Engineer: What is the target?

Analyst: It is a eukaryotic thioredoxin domain-containing protein, or possibly one domain of it. The site combines an N-terminal helical stretch with loops and helices of the thioredoxin fold.

Engineer: The binder is a nanobody, numbered sequentially along its chain, as is the target.

Target sequence: MGGCVGKVLLLFDQSRRDEEEKLDYKGGNVHIINSKEIWDQKIAEANRDGKTVVANFSASWCGPCRVIAPIYAEMSKTYPQLMFLTIDVDDLVDFSSSWDIRATPTFFFLKDGQQVDKLVGANKPELEKKVQAIANNS

Starting binder: QVQLVESGGGLVQAGGSLRLSCAASGSTGSLGLMGWYRQAPGKQRDFLAVIMRVGGADYADSVKGRFTISRDNAKNTAYLQMNSLKVEDTAVYYCAANTKSRPSDVYWGQGTQVTVSS

Predicted complex (target, then binder):
């Protein structure tokens, strides 16, 4: 499916709501990763605490990312046994390309330093299902 | 404020190749997506390709496998490599870009003509 063609038009559309619907993680326990050093610290922390990590590679220009952001923030409160991270791919270009990011949002699920699952795209039902499954195993 | 200037258009034989460039200038430190569109006479402007700063790209089905988008972030320039050109590819090709800070503010180039002759 070339499903991004219609979404590309939306990404370039001038909407009066864009500033009102910025990536909003307020009120949750989502950790913003703005450097490789912070990433390494959070991964080490999660490994010590036995927490599975959910890592969201996101972008400010990405409409689906803006839609899923508050949902992601709510999940971080619902599942305090998990560690929720967010990375803006445009702020950490080299780091993000090492993860082979081809679309946003992309979610990685990491346990003990290893990827155990991945979700590409802003599929709320699938994200909830995967988060719930990972939380039940932790 | 971002300005986009396309170059590399021209006349090419069917089956041939052409490489377009789109140079961005101005407040380019916050460039987000860059992309290519085209408009043939009497038709609507068509999406062709888009590329992220991180290098992830997507394409319209009509050009997948023949066209390749790339970018050089240090030069604030995007490229469109067009192979196996067909007469149906004849159009004005436009570069588009947005910024991280205001992704709905889209900048367009003036366009460059590509003509594919049989």

Analyst: None of these binders has been made or tested, so all structures and binding effects are predictions. Each variant is compared with the parent sequence, meaning the best design so far.

Engineer: Binder Val106, in CDR3, rests on target Phe12. Does Val106Leu favour or disfavour binding?

Analyst: It is predicted to do neither, so the parent stays. Leucine only grazes target Leu9, and binder Val54 loses target Ser96. The longer side chain seems to add nothing here.

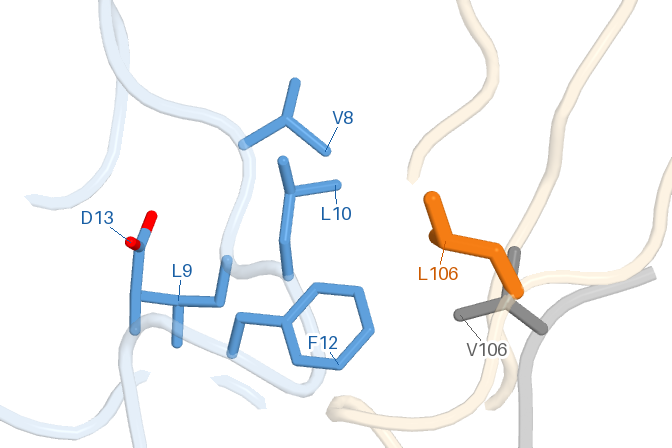
Val106Leu near target Leu9 and Phe12, with the old side chain gray, the new one orange and target residues blue. These views use one predicted model apiece and draw its polar contacts as dashes; only those that persist from model to model count as bonds in the text.

Engineer: CDR2's Val50 contacts target Val8 and Phe12, while in CDR3 Ala97 brushes Phe12 and Pro103 meets Trp61. Does Val50Tyr with Ala97Arg and Pro103Tyr outperform the parent?

Analyst: No, it is predicted to underperform and has no reliable pose. Added bulk near target Phe12 may crowd the interface, but no single edit can be blamed.

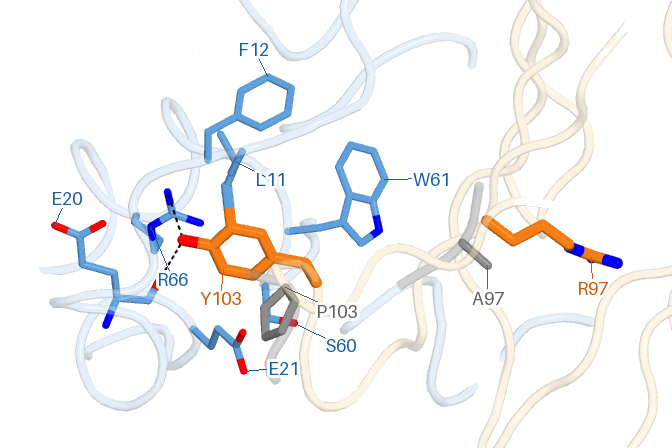
Pro103Tyr and Ala97Arg with target Phe12, Trp61 and Arg66.

Engineer: CDR1's Leu33 sits against target Leu11, Phe12 and Trp61. Is it correct that Leu33Ala improves binding?

Analyst: No, predicted binding is far worse, and the pose is uncertain. Alanine is probably too short to bridge those three hydrophobic side chains.

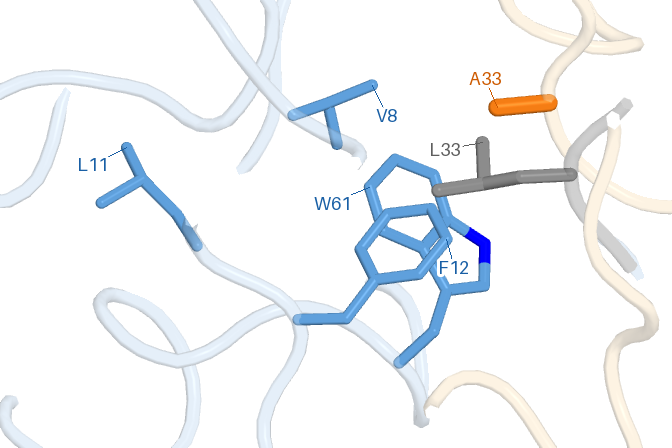
Leu33Ala with target Leu11, Phe12 and Trp61.

Engineer: CDR1's Gly35 skims target Phe12, CDR2's Arg53 lies on Asp90 and Val93, and Val106 contacts Phe12. Should Gly35Ile with Arg53Asp and Val106Ile keep, gain or lose binding?

Analyst: It is expected to lose a great deal, with no dependable pose. Aspartate might repel target Asp90, or the isoleucines might crowd Phe12.

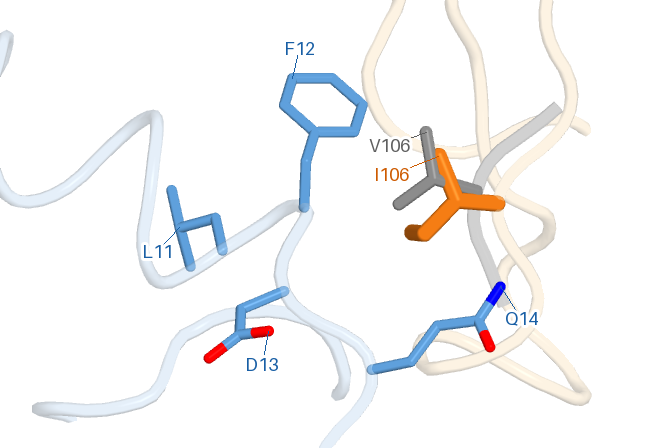
Val106Ile laid onto the parent's pose, near target Leu11 and Phe12.

Engineer: In CDR3, Ala96 contacts target Phe12, Pro103 meets Trp61, and Ser104 grazes Asp13, Ser15 and Asp18. Does Ala96Leu with Pro103Thr and Ser104Thr make a better binder?

Analyst: No, a poorer one by prediction. Without a trustworthy pose, crowding at target Phe12 or a changed CDR3 shape are only guesses.

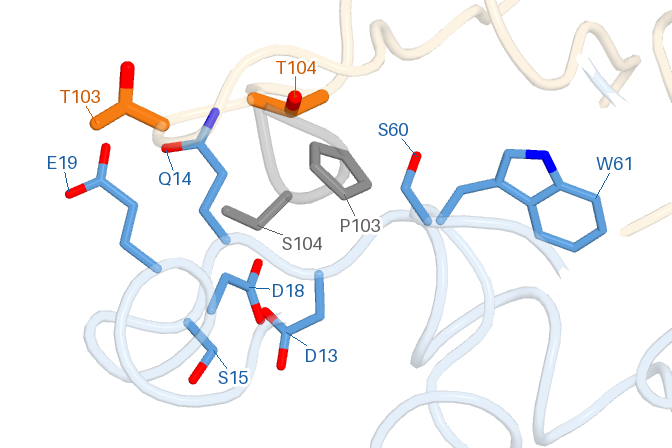
Ser104Thr and Pro103Thr laid onto the parent's pose, near target Asp13, Asp18 and Trp61.

Engineer: CDR2's Asp58 has no steady contact. CDR3's Lys100 forms salt bridges with target Asp88 and Asp91 and a backbone hydrogen bond to Ser60. How does Asp58Ile with Lys100Arg affect binding?

Analyst: It is predicted to disfavour binding, and the placement is unclear. Arginine keeps the charge but may fit the aspartates less well, though Asp58Ile could equally be responsible.

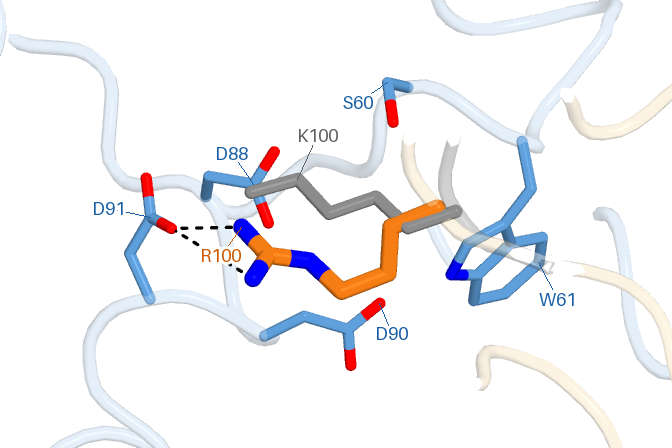
Lys100Arg with target Ser60, Asp88 and Asp91.

Engineer: Does Leu33Gly with Asp58Glu outperform the parent? Leu33 touches the target's hydrophobic trio, and Asp58 nothing consistently.

Analyst: No, it is predicted to fall far short, with no settled pose. Losing the leucine is the likely cause, given the alanine result.

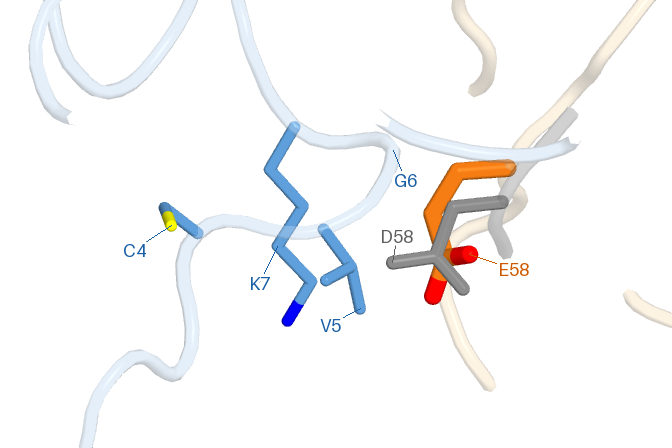
Asp58Glu near target Val5, Gly6 and Lys7.

Engineer: CDR2's Val54 lies against target Val93, Ser96 and Ser97, and Val106 against Phe12. Is it correct that Val54Gly with Val106Ile beats the parent?

Analyst: No, computed binding is much weaker and the pose unreliable. Glycine may leave a gap against the target helix, but Val106Ile also appears in an earlier large loss.

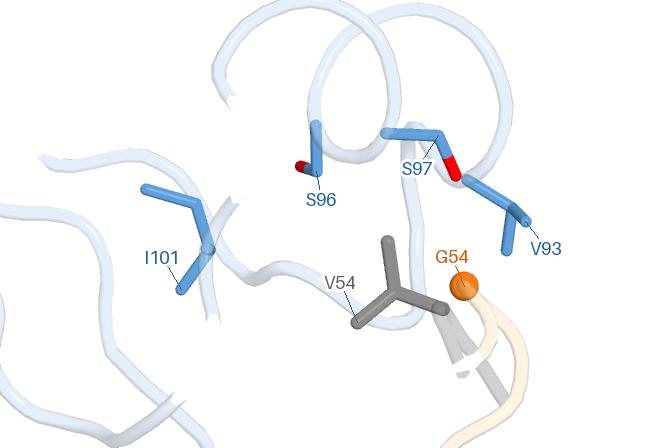
Val54Gly with target Val93, Ser96 and Ser97.

Engineer: Leu33 and Val50 both contact target Phe12, and CDR2's Ala57 brushes target Arg102. Should Leu33Lys with Val50Ile and Ala57Gly keep, gain or lose binding?

Analyst: A large loss is expected, and no clear pose emerges. A charge among hydrophobic side chains is plausibly costly, although the lysine is not isolated.

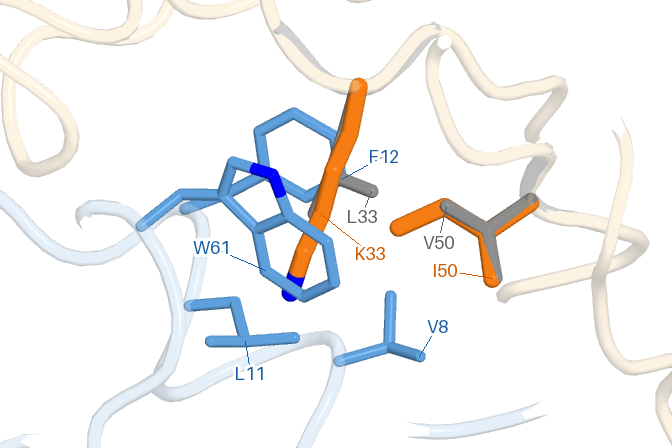
Leu33Lys and Val50Ile laid onto the parent's pose, with target Val8, Leu11, Phe12 and Trp61.

Engineer: Lys100 pairs with the target aspartates, while Asp58 and CDR3's Asp105 lack steady partners. Does Asp58Ile with Lys100Arg and Asp105Val make a better binder?

Analyst: No, it is predicted to be poorer, again with an uncertain pose. Asp105Val does not rescue the other two edits.

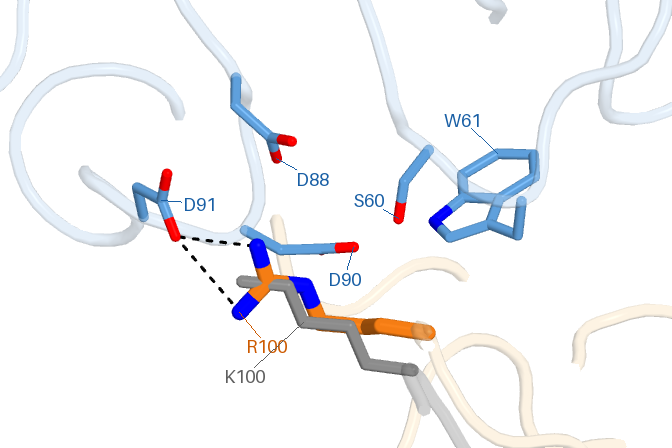
Lys100Arg beside target Trp61, Asp88 and Asp91.

Engineer: CDR1's Gly32 makes no lasting contact. Does Gly32Val favour or disfavour binding?

Analyst: It is predicted to favour binding, and becomes the parent sequence. Valine packs against target Trp61 and Asp90, probably filling space that glycine leaves empty. Binder Leu33 gains target Val8, while binder Arg53 and Val54 lose their packing on Asp90 and Ser96, respectively.

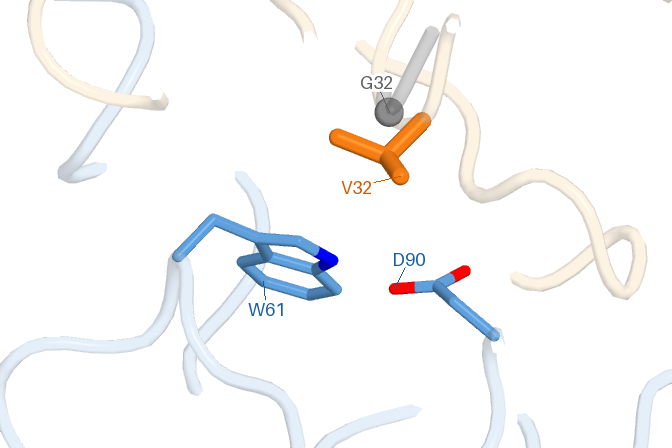
Gly32Val with target Trp61 and Asp90.

Engineer: In this parent, CDR2's Met52 contacts target Val5 and Trp61, and Val54 contacts Val89 and Val93. Does Met52Val with Val54His outperform it?

Analyst: No, it is predicted to do far worse and has no credible pose. Valine may lack methionine's reach, or histidine may be too bulky.

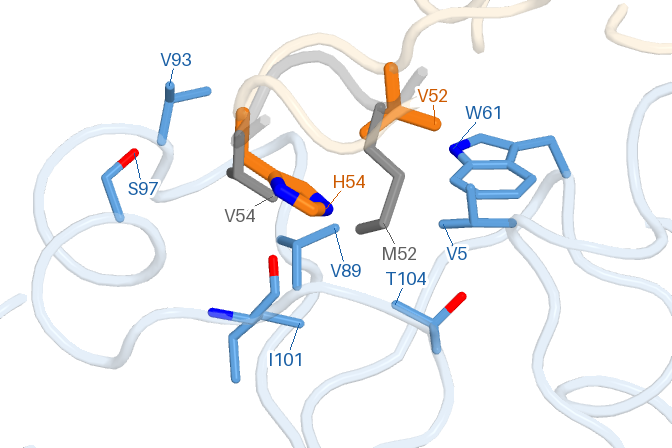
Val54His and Met52Val with target Val5, Trp61, Val89 and Val93.

Engineer: Pro103 rests on target Trp61, and Val106 now has no steady partner. Is it correct that Pro103Tyr with Val106Thr outperforms the parent?

Analyst: Correct, by prediction, and both edits carry forward. Tyrosine packs against target Glu20, Ser60 and Trp61, and hydrogen bonds to Arg66 and the Ser60 backbone. Threonine only skims Leu10 and Leu11. Binder Phe47 gains target Lys7 and Val54 gains Ile101, while Leu33 loses Val8.

The tyrosine's ring and hydroxyl seem to suit this mixed aromatic and polar patch, though its effect is not isolated. Its earlier loss may reflect the accompanying Val50Tyr and Ala97Arg.

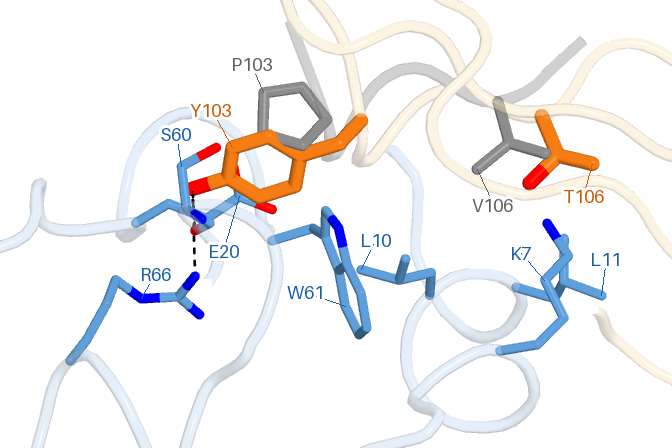
Pro103Tyr and Val106Thr with target Leu11, Glu20, Ser60, Trp61 and Arg66.

Engineer: Now Val54 contacts target Val89, Val93 and Ile101, Asp105 forms a salt bridge with Arg17, and Thr106 grazes Leu10 and Leu11. Should Val54Thr with Asp105His and Thr106Leu keep, gain or lose binding?

Analyst: It is expected to gain, and becomes the parent. Thr54 packs against target Ser96 and hydrogen bonds to the Ile101 backbone. His105 gives up the salt bridge and only brushes Gln14, while Leu106 settles on Leu11.

Binder Gly55 gains a backbone hydrogen bond to target Arg102, and binder Asp58 reaches Gly6. Binder Tyr103 adds packing on Arg66 but loses its bond to Ser60. The binder's own Arg102 no longer sits close to the like-charged target Arg17. Better CDR2 anchoring and less repulsion may both help, but the three edits share the credit.

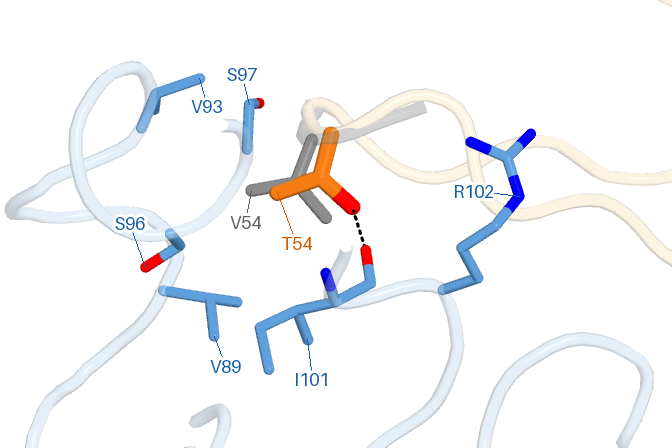
Val54Thr with target Ser96, Ile101 and Arg102.

Engineer: CDR2's Gly56 lightly touches target Val5 and Arg102. Does Gly56Gln make a better binder?

Analyst: No, the prediction is far poorer. Glutamine packs against target Arg102, and binder Leu33 and Leu106 gain Leu10, but the hydrogen bonds from binder Thr54 and Gly55 disappear. The loop probably needs glycine's small size or flexibility to make them.

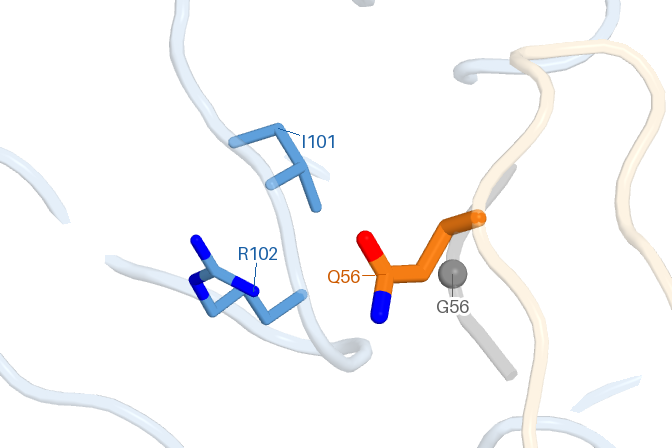
Gly56Gln with target Ile101 and Arg102.

Engineer: Thr54 bonds to the target's Ile101 backbone. Tyr103 covers Glu20, Ser60, Trp61 and Arg66, bonding to Arg66 and the Glu21 backbone, and Ser104 bonds to Gln14 and Glu20. How does Thr54Val with Tyr103Asp and Ser104Asp affect binding?

Analyst: It is predicted to disfavour binding strongly, so the parent stands. Val54 returns to target Val89 and Val93, with a backbone bond to Ser97, and binder Gly55 loses its bond to Arg102. Asp103 packs and bonds only with Trp61, and Asp104 has no steady partner. Two negative charges probably sit badly near target Glu20, although the CDR2 losses may matter too.

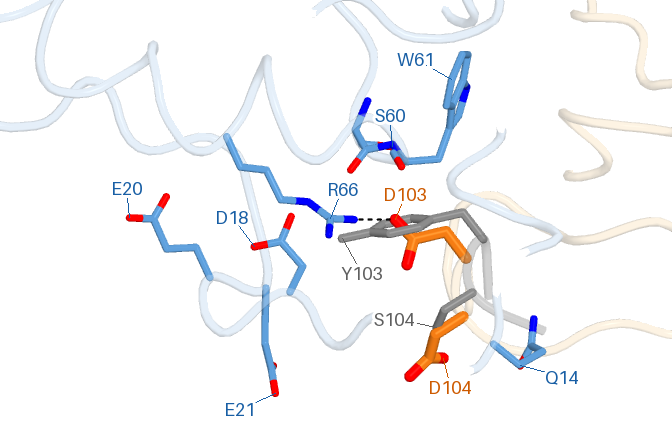
Tyr103Asp and Ser104Asp with target Gln14, Glu20, Trp61 and Arg66.

Engineer: Val50 now lies against target Gly6, and Tyr103 holds the patch around Trp61. Does Val50Ile with Tyr103Lys outperform the parent?

Analyst: No, it is predicted to underperform by a wide margin. Ile50 contacts target Leu9, and Lys103 merely grazes Asp18. Losing the tyrosine's network is a likely cause, though Val50Ile may contribute.

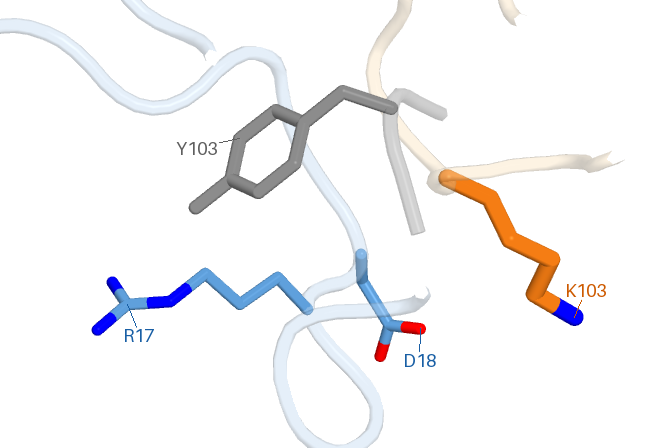
Tyr103Lys near target Arg17 and Asp18, with the old binder laid onto the new pose.

Engineer: Which design is best overall?

Analyst: The one carrying Gly32Val, Val54Thr, Pro103Tyr, Asp105His and Val106Leu. It is predicted to bind far better than the start, with a confidently modelled interface.

Final binder: QVQLVESGGGLVQAGGSLRLSCAASGSTGSLVLMGWYRQAPGKQRDFLAVIMRTGGADYADSVKGRFTISRDNAKNTAYLQMNSLKVEDTAVYYCAANTKSRYSHLYWGQGTQVTVSS

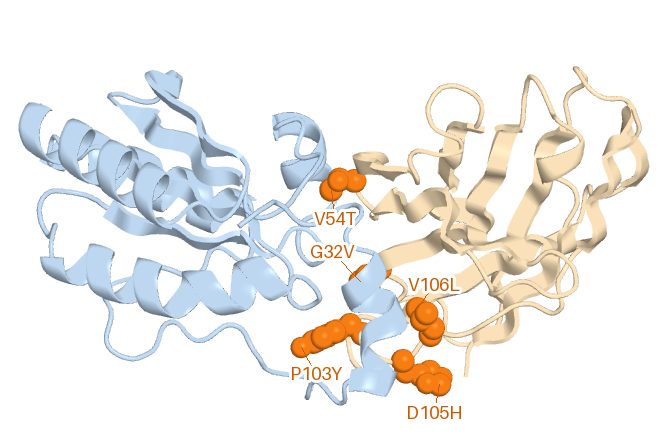
The whole final complex, with the target pale blue, the binder pale orange and side chains that differ from the start as orange spheres.

Engineer: What does this target want from a binder?

Analyst: The predictions favor hydrophobic cover for target Trp61 from binder Val32, Leu33 and Met52. Binder Leu33 and Leu106 cover Leu11, and framework Tyr37 and Trp108 cover Phe12.

Around that core, they favor well-placed polar groups. Binder Tyr103 spans target Trp61 and Arg66, Ser104 bonds to Gln14 and Glu20, and Lys100 pairs with Asp88 and Asp91. In CDR2, Thr54 and Gly55 bond to target Ile101 and Arg102.

The clearest things to avoid in the binder are shrinking Leu33 and replacing Gly56 with a long side chain. Combined edits also argue, less firmly, against charge at 33, 103 or 104, acid at 53, glycine or histidine at 54, and extra bulk at 50.